# Side-chain substitutions in a minibinder for a Streptomyces peptide synthetase

The starting design was a 90-residue helical minibinder directed at a putative nonribosomal peptide synthetase from Streptomyces, possibly a single domain of it.

Target sequence: MAERVRKIWAEVLEVTPESIDIHHGDFFELGGYSLLALQAIGRLLAEYGVGEIESVELEGALLNRLFDNPTAIGQAECLVAAGYGAGDA

Starting binder: GPYAGLSPTERRKAMPRDRVLRLYRYKQILQPRLSAIFAQREPDLGRPRAVYQRVLAGIRSPFTREDVEALFPYLMTVNSRRHAARMAAA

Binder helix 1 supplied most of the interface. Its Val20, Leu21, Leu23 and Tyr24 covered a largely nonpolar target surface that included Leu35, Ala37, Leu38, Leu63 and Phe67. From helix 3, Tyr74 lay against target Leu35 and Gln39. Salt bridges joined binder Arg12 to target Asp26 and Glu29, binder Lys27 to target Glu59, and binder Arg82 and Arg86 to target Glu52.

All structures and binding outcomes described here were computed, not measured. Each candidate was made from, and compared with, the best design so far, called the parent.

## Arg12→Glu and Leu21→His

Predicted binding of the target deteriorated after Arg12→Glu and Leu21→His, and no reliable pose emerged. Glutamate may have been repelled by target Asp26 and Glu29, the former partners of Arg12, while histidine offered target Phe67 a more polar neighbour than leucine. Either could explain the loss.

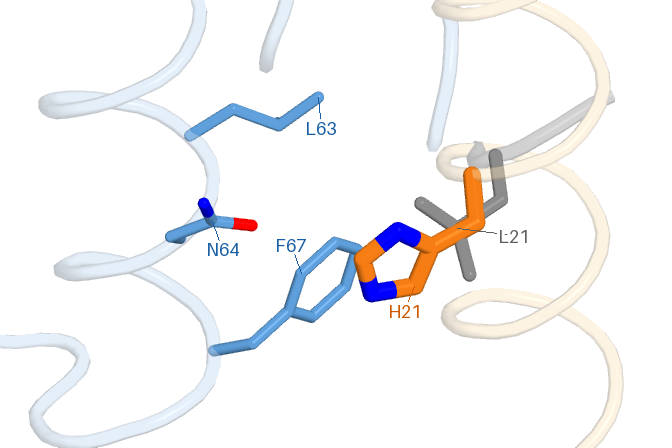
Binder Leu21→His, with the old side chain in gray, the new one in orange, and target Leu63, Asn64 and Phe67 in blue. Each close-up shows one of several predicted models, with close polar atoms joined by dashes; a bond that most other predictions lack is treated as absent in the text.

## Arg12→Val, Leu23→Ala and Arg86→Met

Arg12→Val, Leu23→Ala and Arg86→Met sent computed binding far below the parent's and left the binder's placement uncertain. Neutral side chains could not replace the salt bridges to target Asp26, Glu29 and Glu52, and alanine was probably too short to cover target Ser34 and Leu35 as leucine had.

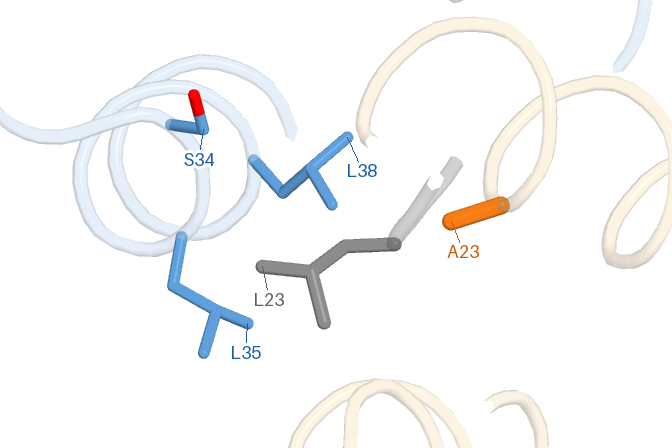
Binder Leu23→Ala beside target Ser34, Leu35 and Leu38.

## Tyr3→Thr, Met15→Gly and Arg17→Pro

Tyr3→Thr, Met15→Gly and Arg17→Pro were expected to weaken the complex greatly. Of the original residues, only Arg17 had made a steady contact, against target Phe67. The candidate had no dependable pose, perhaps because glycine and proline, both poor helix formers, destabilized helix 1.

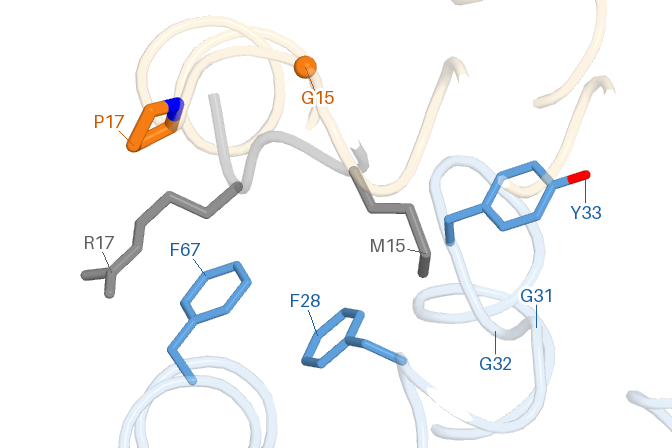
Binder Arg17→Pro and Met15→Gly, laid onto the parent's pose near target Phe28, Tyr33 and Phe67.

## Pro16→Gln and Arg81→Glu

With Pro16→Gln and Arg81→Glu, the modelled association seemed to improve, and this candidate became the parent. Gln16 rested against target Tyr33, whereas proline had made no steady contact. Position 81, in helix 3, had no regular partner before or after. The new contact or a more regular helix 1 may have helped, but neither substitution was tested alone.

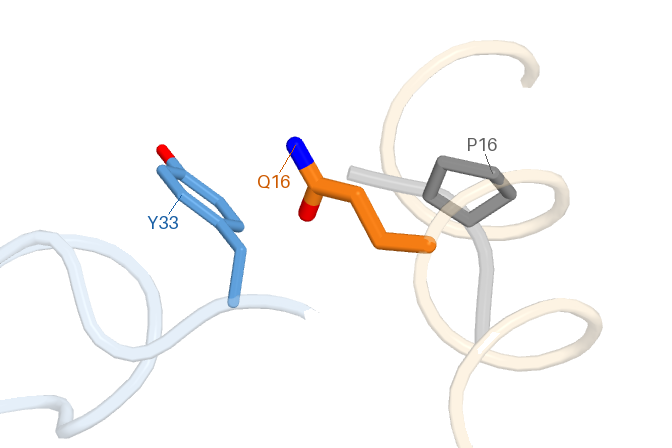
Binder Pro16→Gln beside target Tyr33.

## Arg17→Gly, Val20→His and Leu23→Trp

Predicted binding deteriorated sharply after Arg17→Gly, Val20→His and Leu23→Trp. Val20 had nestled among target Ser34, Ala37, Leu63 and Phe67, with Leu23 one helical turn away. Larger rings may have fitted this patch poorly, while glycine removed a side chain from target Phe67. The new pose was too uncertain to distinguish these effects.

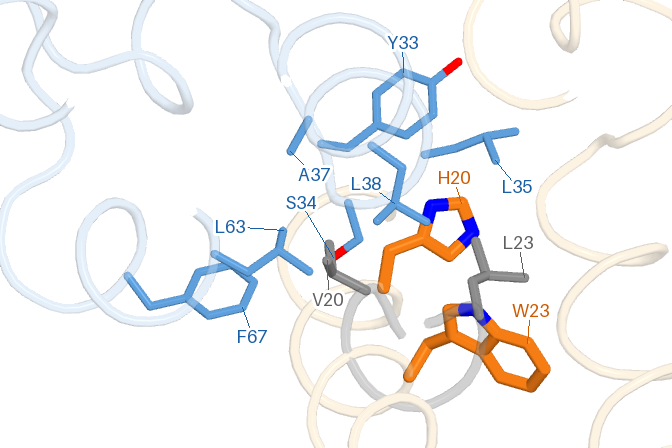
Binder Val20→His and Leu23→Trp near target Ser34, Leu35, Ala37, Leu63 and Phe67.

## Arg19→Tyr, Leu21→Tyr and Leu23→Gln

Arg19→Tyr, Leu21→Tyr and Leu23→Gln brought computed binding steeply down, with no trustworthy arrangement of the chains. Arg19 had lain against target Ser34, Leu21 against target Phe67, and Leu23 against target Ser34 and Leu35. Replacing the leucines with bulkier or more polar groups plausibly spoiled that packing.

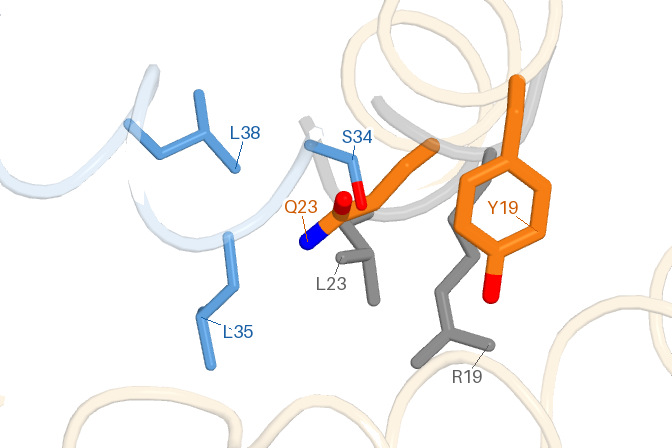
Binder Leu23→Gln and Arg19→Tyr near target Ser34, Leu35 and Leu38.

## Lys27→Arg

Lys27→Arg was expected to weaken the complex severely. Lysine had both packed against target Glu59 and formed a salt bridge with it, whereas the arginine variant could not be placed reliably. Since the charge was retained, the shape or reach of the broad guanidinium group may have been at fault.

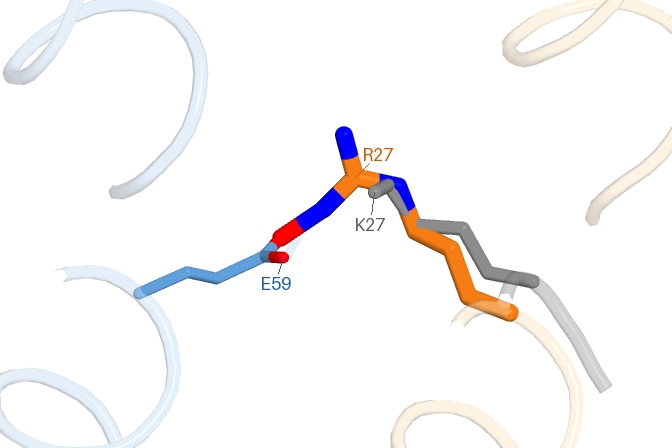
Binder Lys27→Arg beside target Glu59.

## Lys13→Arg, Val20→Tyr and Tyr24→Val

With Lys13→Arg, Val20→Tyr and Tyr24→Val, the modelled association seemed to deteriorate greatly, and the pose became doubtful. Lys13 had only grazed target Glu29, but Tyr24 had spanned target Leu38, Glu59, Gly60 and Leu63. Exchanging the small and large side chains may have crowded position 20 and left a gap at position 24.

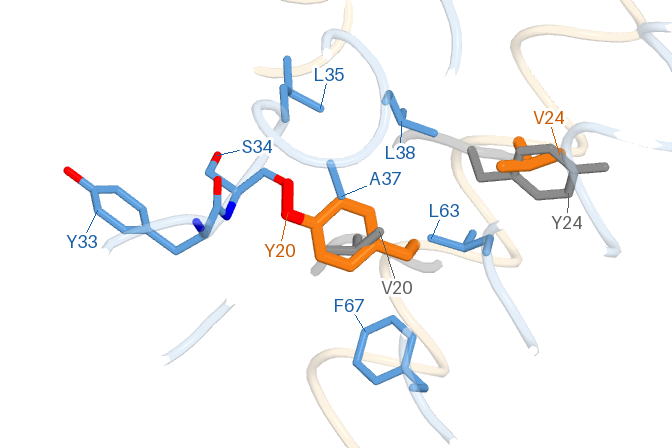
Binder Val20→Tyr and Tyr24→Val near target Ser34, Ala37, Leu38, Leu63 and Phe67.

## Gln16→Arg

Predicted binding became far worse after Gln16→Arg. Glutamine had leaned on target Tyr33, and no convincing pose was found with arginine. The starting design had managed with proline and no steady contact here, so arginine's length or charge seemed a likelier cause than loss of that packing alone.

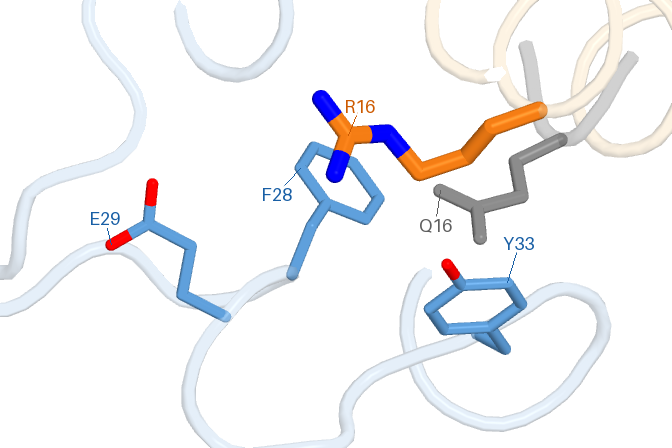
Binder Gln16→Arg near target Phe28, Glu29 and Tyr33.

## Lys13→Tyr

Lys13→Tyr put computed binding far below the parent's, without a well-defined complex. Lysine had merely brushed target Glu29, so the contacts did not explain a loss this large. Longer-range attraction to that acidic region may have mattered.

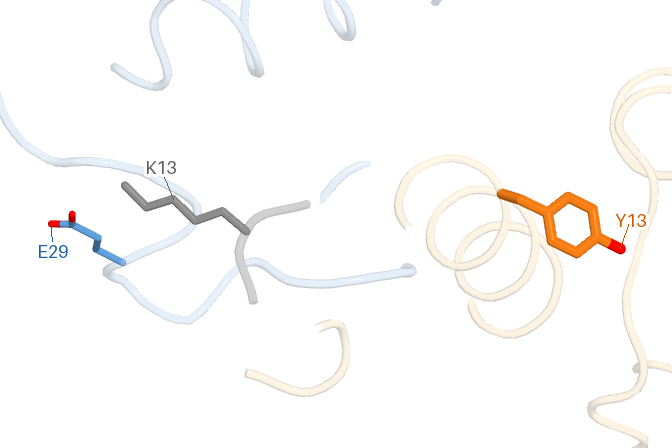
Binder Lys13→Tyr, laid onto the parent's pose beside target Glu29.

## Phe63→Ala

Phe63→Ala was expected to strengthen the complex greatly, and it was carried forward. This binder position in helix 3 made no steady target contact with either side chain, so the gain had no direct explanation at the interface. Removing the ring may have let the binder's helices settle more favorably.

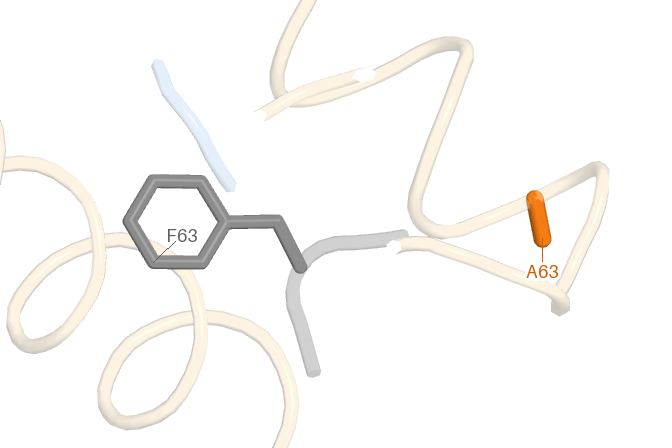
Binder Phe63→Ala, with the old binder laid onto the new pose and no target residue close enough to draw.

## Arg19→Glu, Val20→Lys and Lys27→Gln

With Arg19→Glu, Val20→Lys and Lys27→Gln, the modelled association seemed to deteriorate drastically, leaving no secure pose. In this parent, Arg19 hydrogen-bonded to target Ser34. The substitutions removed that donor, brought a charge to valine's largely nonpolar site, and neutralized the partner of target Glu59. Each could have contributed.

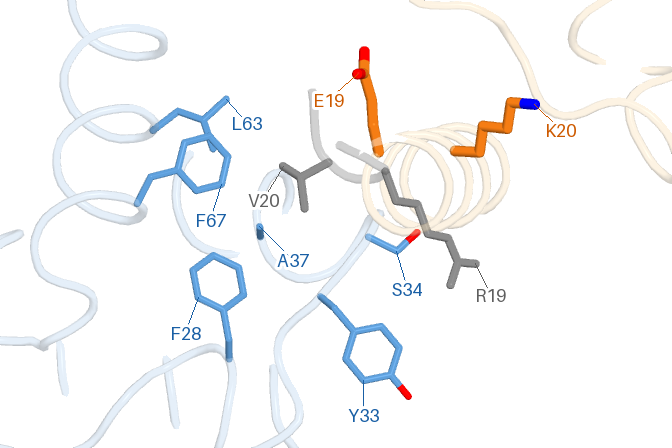
Binder Val20→Lys and Arg19→Glu, laid onto the parent's pose near target Ser34, Ala37, Leu63 and Phe67.

## Glu42→Arg and Glu66→Arg

Predicted binding remained comparable after Glu42→Arg and Glu66→Arg, and the parent was kept. Neither position 42, in a loop, nor position 66, in helix 3, steadily engaged the target before or after, which probably explained the tolerance of charge reversal.

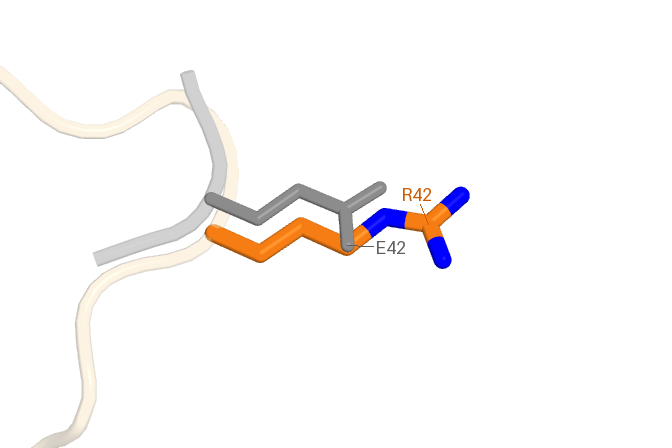
Binder Glu42→Arg, with no target residue close enough to draw.

## Glu42→Arg, Pro48→Ala and Pro73→Glu

Glu42→Arg, Pro48→Ala and Pro73→Glu raised computed binding, and this candidate became the parent. None of these positions made steady target contact. Elsewhere, binder Leu71 gained packing against target Leu35, while binder Tyr74 lost its hydrogen bond to the backbone of target Leu38. Removing prolines from helices 2 and 3 may have adjusted how helix 3 sat, although no substitution was isolated.

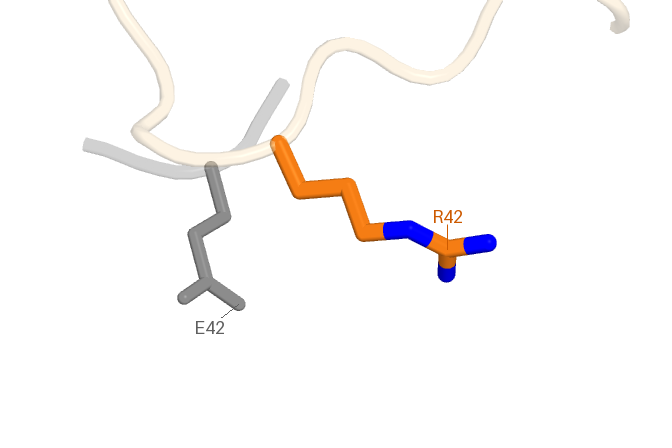
Binder Glu42→Arg, with no target residue within drawing distance.

## Ala63→Ser, Asp67→Glu and Ala70→Glu

Ala63→Ser, Asp67→Glu and Ala70→Glu were expected to leave the complex about as strong, and they were not retained. In helix 3, Ser63 found no steady partner, Glu70 skimmed target Tyr33 and Leu35, and Glu67 hydrogen-bonded to target Ser34, which the shorter aspartate had only grazed. Binder Gln16 and Leu23 gained packing against target Phe28 and Leu38, respectively. However, binder Arg19 lost its hold on target Ser34, and binder Val20 left target Ala37, so gains and losses apparently cancelled.

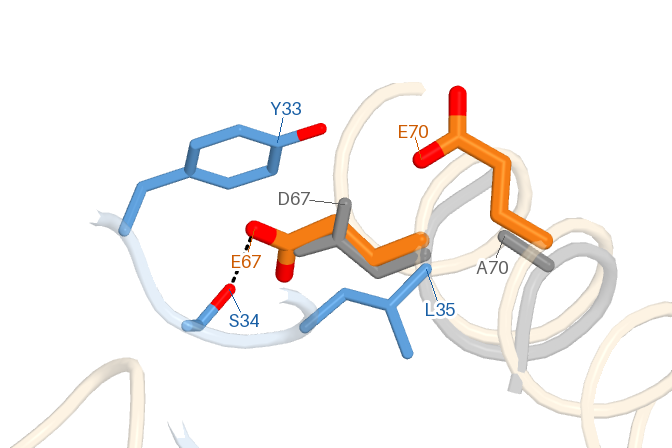
Binder Asp67→Glu and Ala70→Glu near target Tyr33, Ser34 and Leu35.

## Arg19→Met and Val20→His

With Arg19→Met and Val20→His, the modelled association seemed to deteriorate severely. Methionine scarcely reached target Ser34 and lacked arginine's hydrogen bond. Histidine kept valine's contacts with target Ser34, Ala37 and Phe67, added target Phe28 and Tyr33, and hydrogen-bonded to the Ser34 backbone, but lost target Leu63. The additions apparently could not compensate for the lost arginine interaction, valine's nonpolar fit, or both.

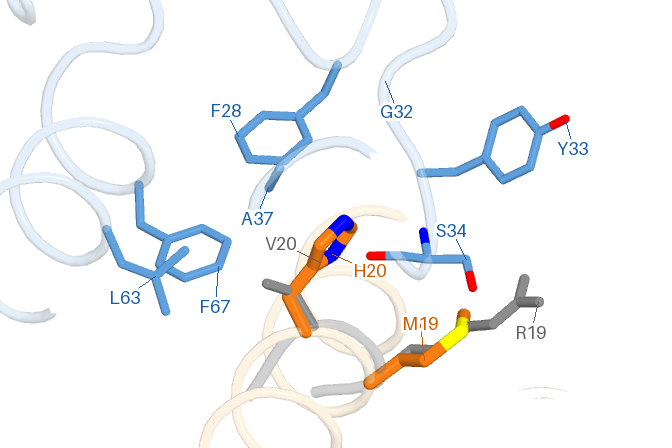
Binder Val20→His and Arg19→Met near target Phe28, Tyr33, Ser34, Ala37, Leu63 and Phe67.

## The final design

The best design carried Pro16→Gln, Glu42→Arg, Pro48→Ala, Phe63→Ala, Pro73→Glu and Arg81→Glu. Its predicted binding was far better than the starting design's, and its interface was modelled with confidence.

Final binder: GPYAGLSPTERRKAMQRDRVLRLYRYKQILQPRLSAIFAQRRPDLGRARAVYQRVLAGIRSPATREDVEALFEYLMTVNSERHAARMAAA

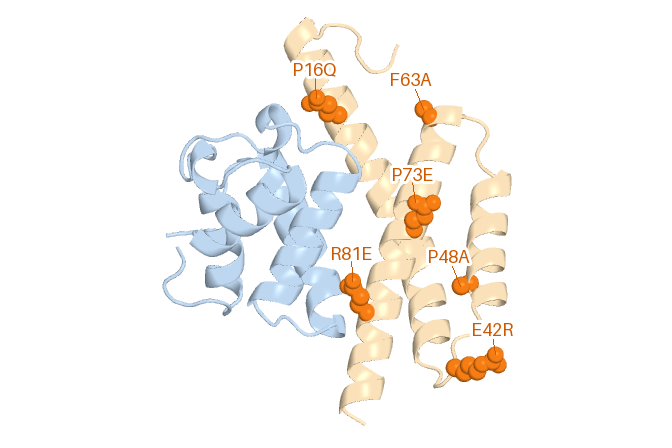
The final complex, with the target in pale blue, the binder in pale orange, and side chains that differ from the start as orange spheres.

## What this target wants from a binder

The predictions favored a helix presenting compact, nonpolar Val20 to target Ala37, Leu63 and Phe67, flanked by aliphatic Leu21 and Leu23 and the broad ring of Tyr24. Binder Arg17 added packing at target Phe67, and binder Leu71 and Tyr74 covered target Leu35. Around this core, they favored a hydrogen-bonding Arg19 at target Ser34, lysine specifically at position 27 for target Glu59, and positive Arg82 and Arg86 for target Glu52. The initial salt bridges of binder Arg12 did not persist in the final model.

The predictions argued against arginine at binder positions 16 and 27 and tyrosine at 13, each tested alone. They also disfavored bulky or charged residues at 20, replacement of the core leucines, and glycine or proline within helix 1, although that evidence came from combined substitutions. The predicted gains came from candidates that preserved the contact core while replacing helical prolines or a bulky side chain outside it.